# Residue swaps in a minibinder against toxin RelE

The target was toxin RelE from Actinomycetes.

Target sequence: MTDWKWDYNPSEEYLTAGLPVGVVAEVERIANELAALGRDAETAGSRPEDKPGGLRNFPIFGGRGFIQFLAVPRHECVYICSVVWHG

Starting binder sequence: SEEEREVRRELKRLARRVLEIVEEGASDEEKDELFEELKALKKEIEAMDTRDEELAKLAKHLMQVIMLIDHAEEYPDLVEKVRREYEALD

Computed backbone of the complex, before any changes:
């Protein structure tokens, strides 16, 4: 069990502006799951290069969108850095 | 206003420090202190009724760079964006 938390970066207002409430709810559900992984969040989702860490993507609603997130072990935190929603 | 000019000066100081760290590195403590300073300044900017969209833009991009500081070499376009915005403040 890990003490990791999650947060929006740069802010909730910036990242969620204009998104349907259901999409925001799914983003936050995934963010909680990623935080629960703790350090293992550095290998969750995917990135173009096959290596841990860095900005990683996690799909939402079967690929109709995705989040970009960053796990920062020094902060014990997962940061949601971008939300892309295709509709 | 005097508050906007002081925030602009402080943001420029922090931007310079972030760009230096990208090139030269820094301790984890210095990186985390800078992260907290940027968070505080960004909240201050958001509380201001400012028309200076360039301050908000630079603060946003600086937060992204400092978050990715341990991976900065992988995101040269983001670092260059910050550098250009920093230089434009002069």
């Amino acid at each position: 069990m890990t003490d990791w938390k999650w947060d929006y970066n740069p802010s909730e207002e910036y990242l969620t502006a204009g998104l349907p409430v259901g999409v925001v709810a799914e983003v936050e559900r995934i963010a909680n799951e990623l935080a629960a992984l703790g350090r293992d969040a550095e290998t969750a989702g995917s990135r173009p290069e096959d290596k841990p860490g860095g900005l990683r993507n996690f799909p939402i609603f079967g690929g109709r969108g995705f989040i970009q997130f960053l796990a920062v072990p020094r902060h014990e935190c997962v940061y949601i850095c971008s939300v892309v929603w295709h509709g | 206003s005097e508050e906007e000019r002081e925030v602009r000066r402080e943001l420029k100081r922090l931007a310079r420090r972030v760009l230096e760290i990208v090139e030269e590195g820094a301790s984890d403590e210095e990186k985390d202190e800078l992260f907290e300073e940027l968070k505080a300044l960004k909240k201050e900017i958001e509380a201001m009724d400012t028309r200076d969209e360039e301050l908000a833009k630079l603060a946003k991009h600086l937060m992204q760079v400092i978050m990715l500081i341990d991976h900065a070499e992988e995101y040269p376009d983001l670092v260059e964006k910050v550098r250009r915005e920093y230089e434009a403040l002069d």

All structures and binding outcomes below were predicted in silico, not measured.

## 1. K31V and M67Y

In the starting binder, K31 (helix 2) grazed target R74, and M67 (helix 3) lay against target N9 and Y79. With K31V and M67Y, the binder was predicted to bind less avidly. The variant could not be placed reliably on the target, so its contacts offered no explanation, although a rigid tyrosine may fit poorly where a flexible methionine sat. The starting binder remained the working design.

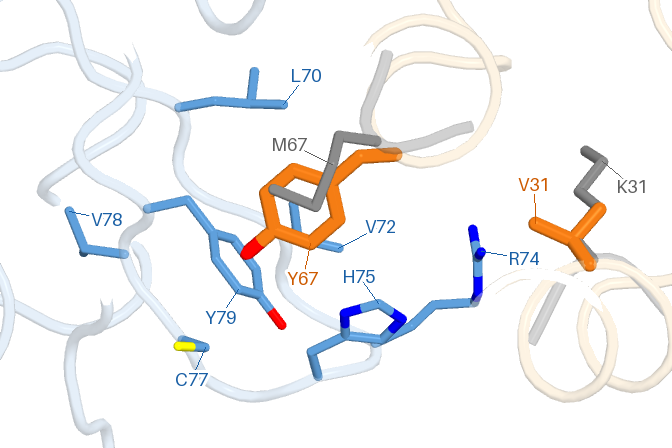
M67Y and K31V, overlaid on the earlier pose near target L70, R74 and Y79, with old side chains gray, new ones orange and target residues blue. These views use one predicted model apiece and draw its polar contacts as dashes; the text counts only contacts that most of the models share.

## 2. D28E and F35Y

On binder helix 2, D28 formed a salt bridge with target R74, and F35 rested against target H75 and Y79. Predicted target engagement was reduced by D28E and F35Y, and both were discarded. No dependable pose emerged. Though the swaps added only a methylene and a hydroxyl, this patch may have had little room for one or both.

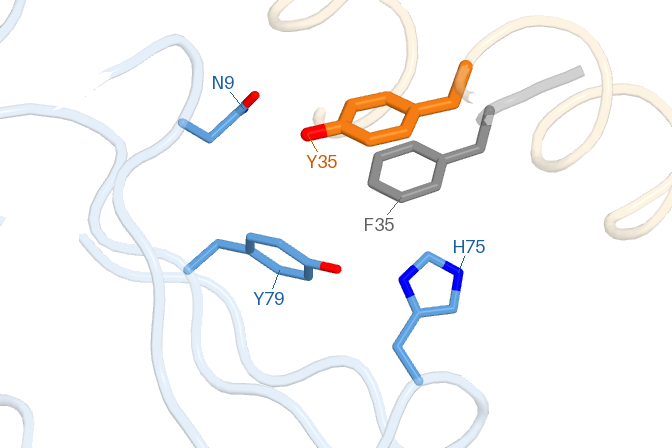
F35Y beside target N9, H75 and Y79.

## 3. L68F

Binder L68, in helix 3, contacted target L55 and L70. The computed effect of L68F on binding was about neutral, and leucine was retained. Phenylalanine kept both contacts and reached target C81, but the binder lost a hydrogen bond to target Y14, packing against G54 and a salt bridge to R47. Those losses may have offset the added hydrophobic contact.

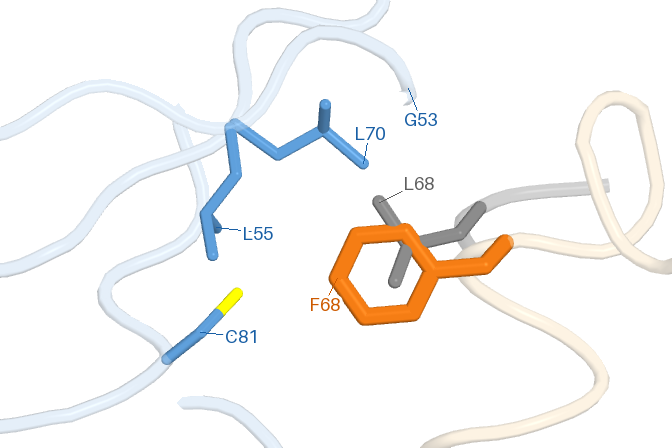
L68F among target G53, L55, L70 and C81.

## 4. K42L and Y75H

Binder K42 (helix 2) touched target P10, while loop residue Y75 leaned on target L55 and hydrogen-bonded to its backbone. Where K42L and Y75H were made, predicted affinity climbed sharply, and this variant became the working design.

L42 still met target P10, whereas binder H75 only brushed target R47 and G54. The pose shifted, bringing binder K39 and K43 onto target P10 and binder K31 onto target R74, while binder K60, L68 and H71 each gave up a contact. Leucine may suit the nonpolar proline ring, and the smaller histidine may have let the binder resettle, but neither swap was tested alone.

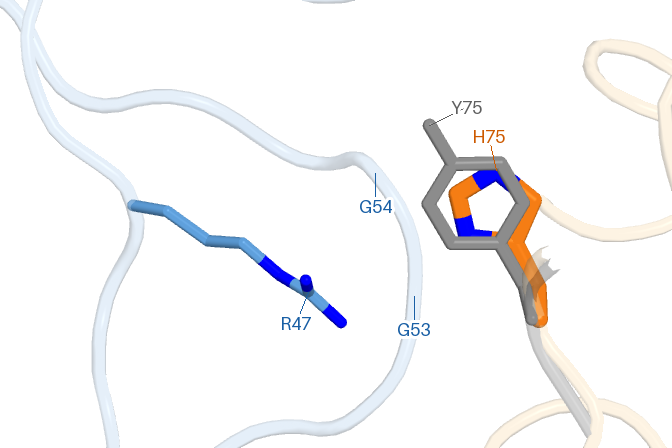
Y75H near target R47, G53 and G54, with the earlier binder overlaid on the variant's pose.

## 5. K39A

Binder K39, in helix 2, now lay against target P10. K39A weakened modelled binding and was not kept. Alanine made no lasting contact, and in a shifted pose binder K60 and M63 replaced K43 against target P10, while binder E46 approached the like-charged target E13. Loss of the long lysine chain, or the ensuing rearrangement, could have been responsible.

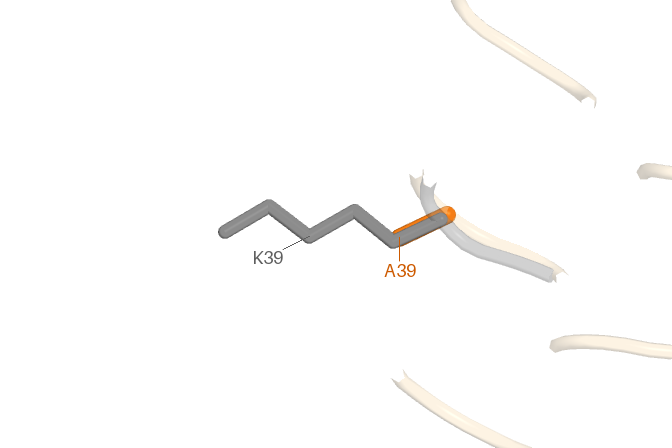
K39A, with the earlier binder overlaid on the variant's pose and no target residue near enough to draw.

## 6. M67V

In the working design, M67 of helix 3 contacted target N9, L70, V72, Y79 and C81. With M67V, the binder was expected to bind more avidly, and the swap was carried forward.

Valine retained only target N9, L70 and Y79. As the pose adjusted, binder M63 gained a backbone hydrogen bond to target N9, and binder K60 returned to target P10 while K39 and L42 left it. A compact side chain may have let helix 3 seat better. The K39 contact was evidently dispensable in this arrangement.

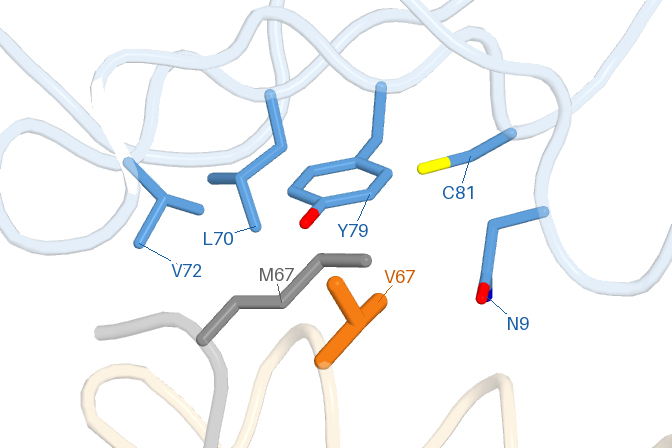
M67V among target N9, L70, V72, Y79 and C81.

## 7. D32Q and Q64I

Binder D32 (helix 2) made a salt bridge with target R74 and a hydrogen bond to target H75. Binder Q64 (helix 3) lightly touched target N9, P10, Y14 and C81. With D32Q and Q64I, computed engagement fell far below that of the working design, which was retained. No reliable pose was obtained. Removing the charge facing R74 was a plausible cause, though Q64I may also have contributed.

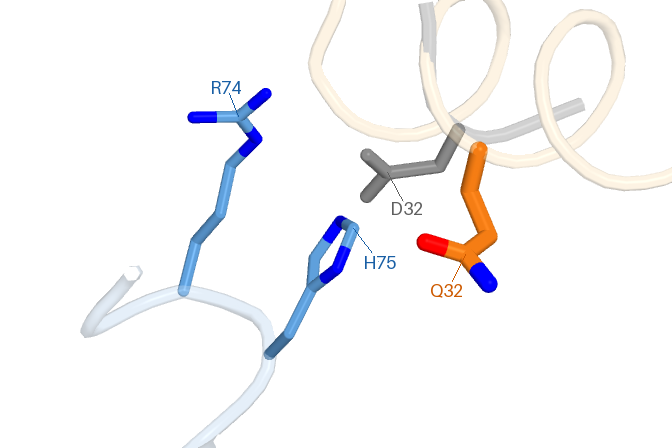
D32Q beside target R74 and H75.

## 8. V67Y and H71D

Binder V67 (helix 3) sat against target N9, L70 and Y79, and loop residue H71 against target G54. The predicted effect of V67Y and H71D on binding was strongly negative, and neither was adopted. The variant's placement was uncertain. Tyrosine at 67 again accompanied a loss, consistent with crowding, but exchanging the ring at 71 for a short acid could also have mattered.

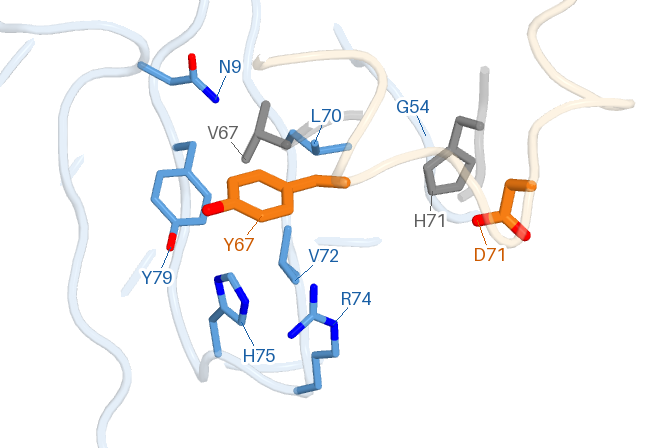
V67Y and H71D near target N9, G54, L70 and Y79.

## 9. K60D and H61P

On binder helix 3, K60 lay against target P10 and Y14, and H61 skimmed the same tyrosine. Where K60D and H61P were made, modelled affinity dropped steeply, and the variant was set aside.

D60 scarcely reached target Y14, and P61 had no stable contact. The binder shifted, losing the salt bridge from D28 to target R74 and the packing of V67 against target N9 and L70. Aspartate offers little nonpolar surface and proline tends to disrupt helices, so either could have unseated the binder.

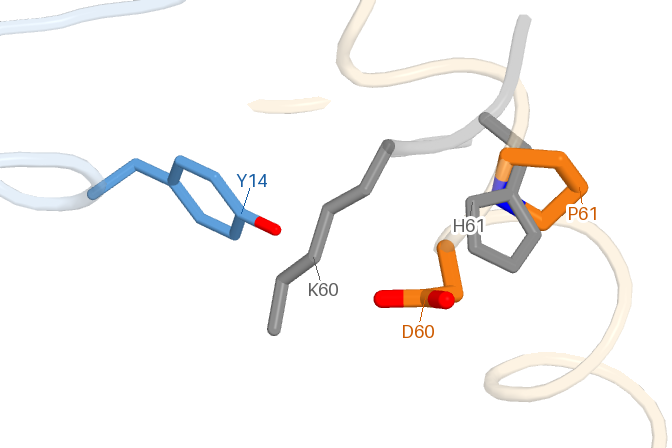
K60D and H61P near target Y14, with the earlier binder overlaid on the variant's pose.

## 10. K60Y and H71Y

Binder K60 (helix 3) contacted target P10 and Y14, and loop residue H71 contacted target G54. Together, K60Y and H71Y strengthened predicted binding, and both entered the working design.

Y60 kept the lysine's partners, while Y71 covered target G53, G54 and L70 and hydrogen-bonded to the G54 backbone. Binder L42 regained target P10, binder E46 hydrogen-bonded to target S11, and binder R51 paired with target E13. Aromatic rings often lie well against proline, tyrosine and exposed glycine backbone, which could explain a contribution from either swap.

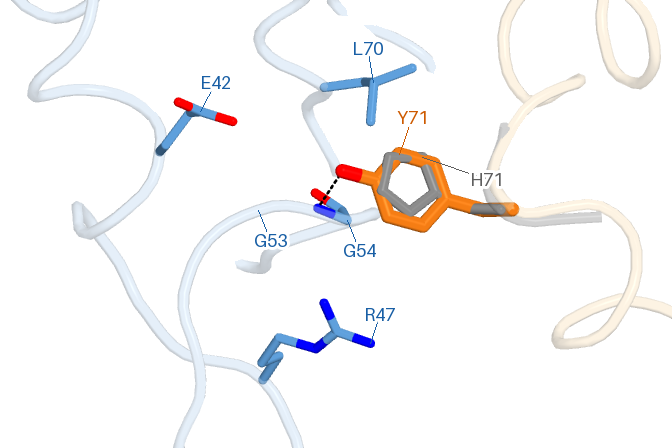
H71Y near target R47, G53, G54 and L70.

## 11. Y60L and Y71Q

Binder Y60 (helix 3) rested on target P10 and Y14, and loop residue Y71 on target G53, G54 and L70. With Y60L and Y71Q, the binder was predicted to bind far less avidly, so the tyrosines stayed. The variant took a different pose, with L60 against target L55 and C81 and Q71 lacking a steady partner. Removing both rings probably cost packing that had held the earlier orientation.

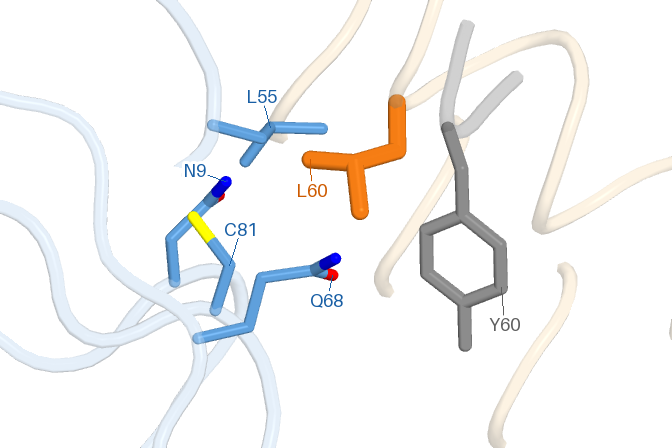
Y60L near target N9, L55, Q68 and C81, with the earlier binder overlaid on the variant's pose.

## 12. Y60F

Y60F removed only the hydroxyl from the helix 3 residue facing target P10 and Y14. Modelled engagement was reduced relative to the working design, and the swap was rejected. Phenylalanine kept both partners, binder E46 reached target Y14, and binder E74 gained a salt bridge with target K51. The hydroxyl therefore seemed to matter, although the contacts did not show why.

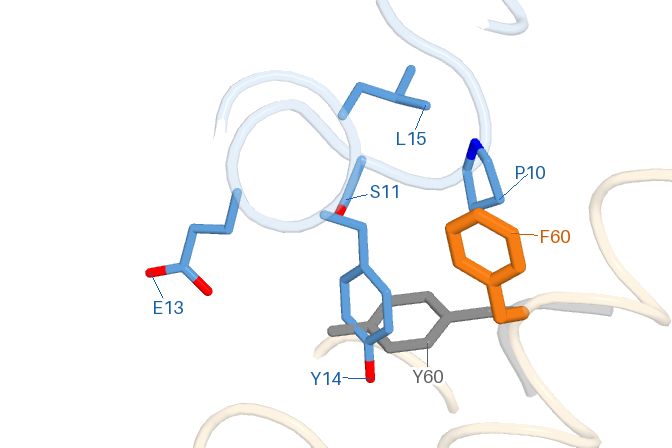
Y60F near target P10, S11, E13, Y14 and L15.

## 13. R51I and E54K

Binder loop residue R51 formed a salt bridge with target E13, whereas E54 in binder helix 3 had no consistent target partner. The computed effect of R51I and E54K on binding was roughly neutral, and the working design stood. Neither new residue held a contact, while binder D32 gained packing against target R74. The lost salt bridge may have been worth little, as is common for pairs exposed to water.

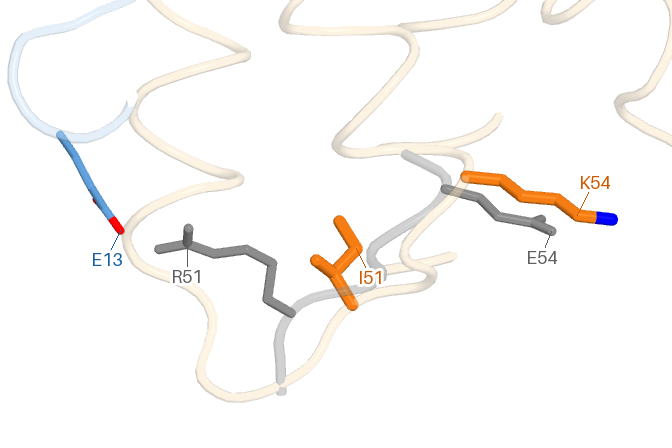
R51I and E54K with target E13.

## 14. D32Q and K39N

On binder helix 2, D32 paired with target R74 and hydrogen-bonded to target H75, while K39 grazed target D7. Where D32Q and K39N were made, predicted affinity fell, and neither was kept.

Q32 preserved the hydrogen bond but not the salt bridge, and N39 made no stable contact. Target R74 also lost its bridge to binder D28 and lay near the positive binder K31, and binder M63 lost its backbone bond to target N9. As in variant 7, this suggested a need for negative charge at 32 without isolating it.

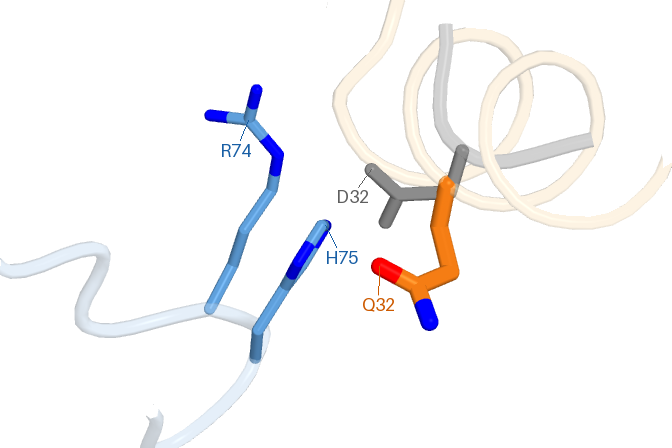
D32Q with target R74 and H75.

## 15. R51P

Binder R51 reached from its loop to pair with target E13. R51P left predicted binding essentially unchanged, and arginine was retained. Proline had no persistent target contact, supporting the inference that this salt bridge was dispensable. A loop can also accommodate proline more readily than the middle of a helix.

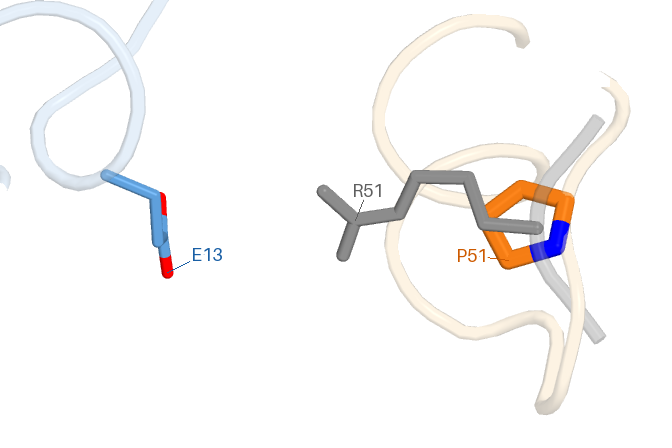
R51P near target E13.

## 16. D32Y and Y60F

Binder D32 (helix 2) engaged target R74 and H75, and Y60 (helix 3) lay on target P10 and Y14. With D32Y and Y60F, the binder was expected to bind much less avidly, and both were dropped.

F60 kept its partners, but Y32 only rested against target H75. Binder K31 approached the like-charged target R74 and binder R51 lost its salt bridge, although binder K39 gained one with target D7. Since Y60F alone had cost less, losing the aspartate probably deepened the decline.

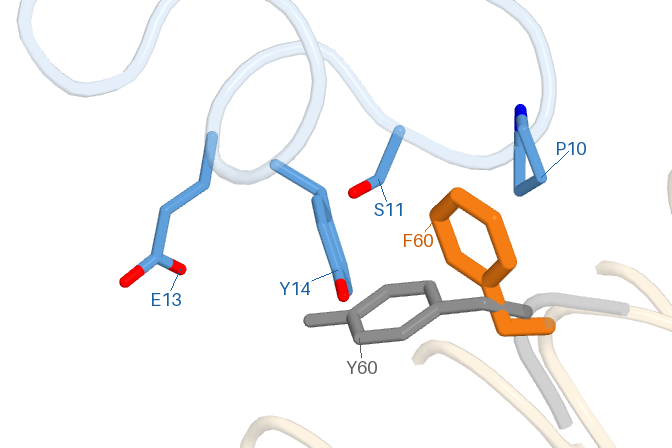
Y60F beside target P10, S11, E13 and Y14.

## 17. F35I and D70P

Binder F35 (helix 2) sat against target H75 and Y79, and loop residue D70 formed a salt bridge with target R74. The effect of F35I and D70P was a large reduction in predicted engagement, so the working design was kept. I35 barely reached target H75, and P70 had no steady partner. A new bridge from binder K39 to target D7 apparently could not compensate for the missing ring, the missing acid or both.

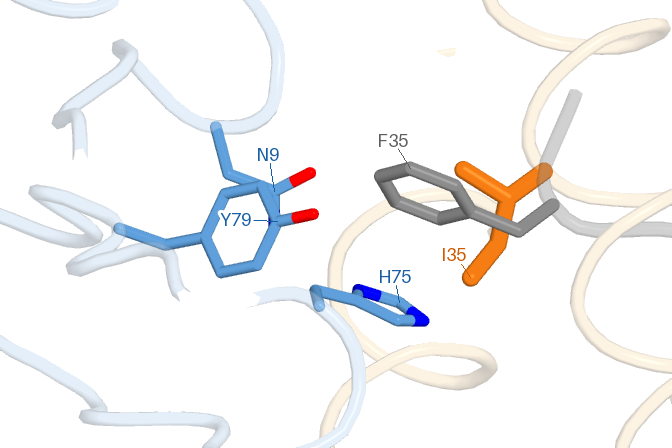
F35I near target N9, H75 and Y79.

## 18. K43R and Y71H

Binder K43 (helix 2) had no stable contact, while loop residue Y71 covered target G53, G54 and L70 and bonded to the G54 backbone. The modelled effect of K43R and Y71H on binding was about neutral, and neither was adopted.

R43 remained unengaged and H71 touched only target G54. Added packing of binder D32 on target R74 and a bridge from binder E74 to target K51 may have compensated. Alternatively, the gain in variant 10 may have come mainly from Y60.

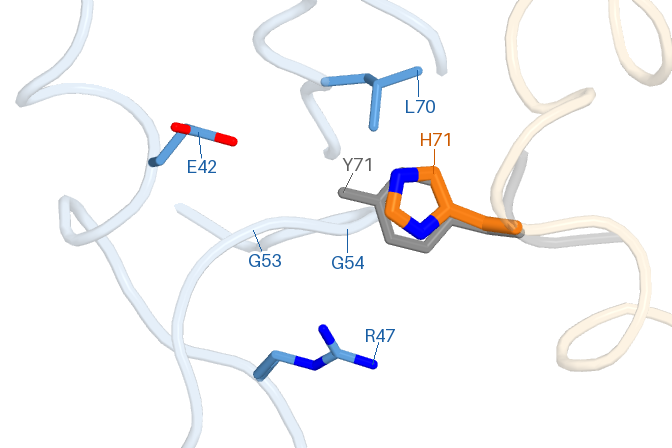
Y71H near target R47, G53, G54 and L70.

## Resulting design

The best design overall was variant 10, carrying K42L, K60Y, M67V, H71Y and Y75H. It was predicted to bind far better than the starting binder, with a confidently modelled interface.

Final binder sequence: SEEEREVRRELKRLARRVLEIVEEGASDEEKDELFEELKALLKEIEAMDTRDEELAKLAYHLMQVIVLIDYAEEHPDLVEKVRREYEALD

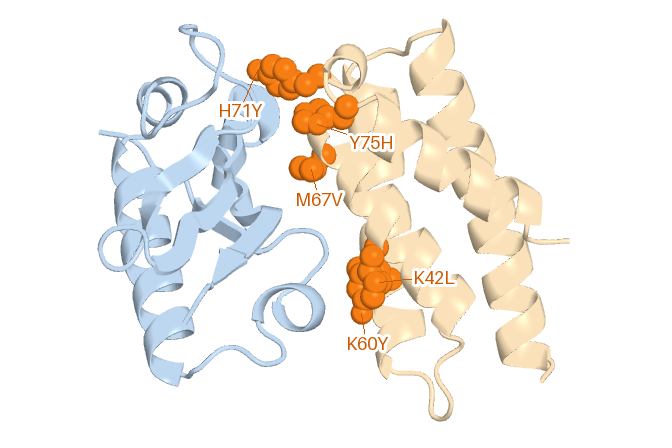
The whole final complex, with the target pale blue, the binder pale orange and side chains that differ from the start as orange spheres.

## What the predictions favored

The predictions favored a binder that surrounded target R74 with aspartates at 28, 32 and 70 and set phenylalanine at 35 against target H75 and Y79. This evidence came from paired swaps and was most consistent for D32. Single swaps supported tyrosine over phenylalanine at 60, facing target P10 and Y14, and compact valine over methionine at 67, facing target N9, L70 and Y79. Leucine at 42 and histidine at 75 were favored as a pair, and ended against target P10 and L55, respectively.

Binder position 71 appeared to accept tyrosine or histidine against target G54, position 68 accepted leucine or phenylalanine, and position 51 did not need its salt bridge. Alanine at 39 was disfavored while lysine there touched target P10. As far as paired swaps could show, the changes to avoid were removing the acids around target R74, placing tyrosine at 67, removing the rings at 35, 60 and 71, and introducing proline at 61 or 70.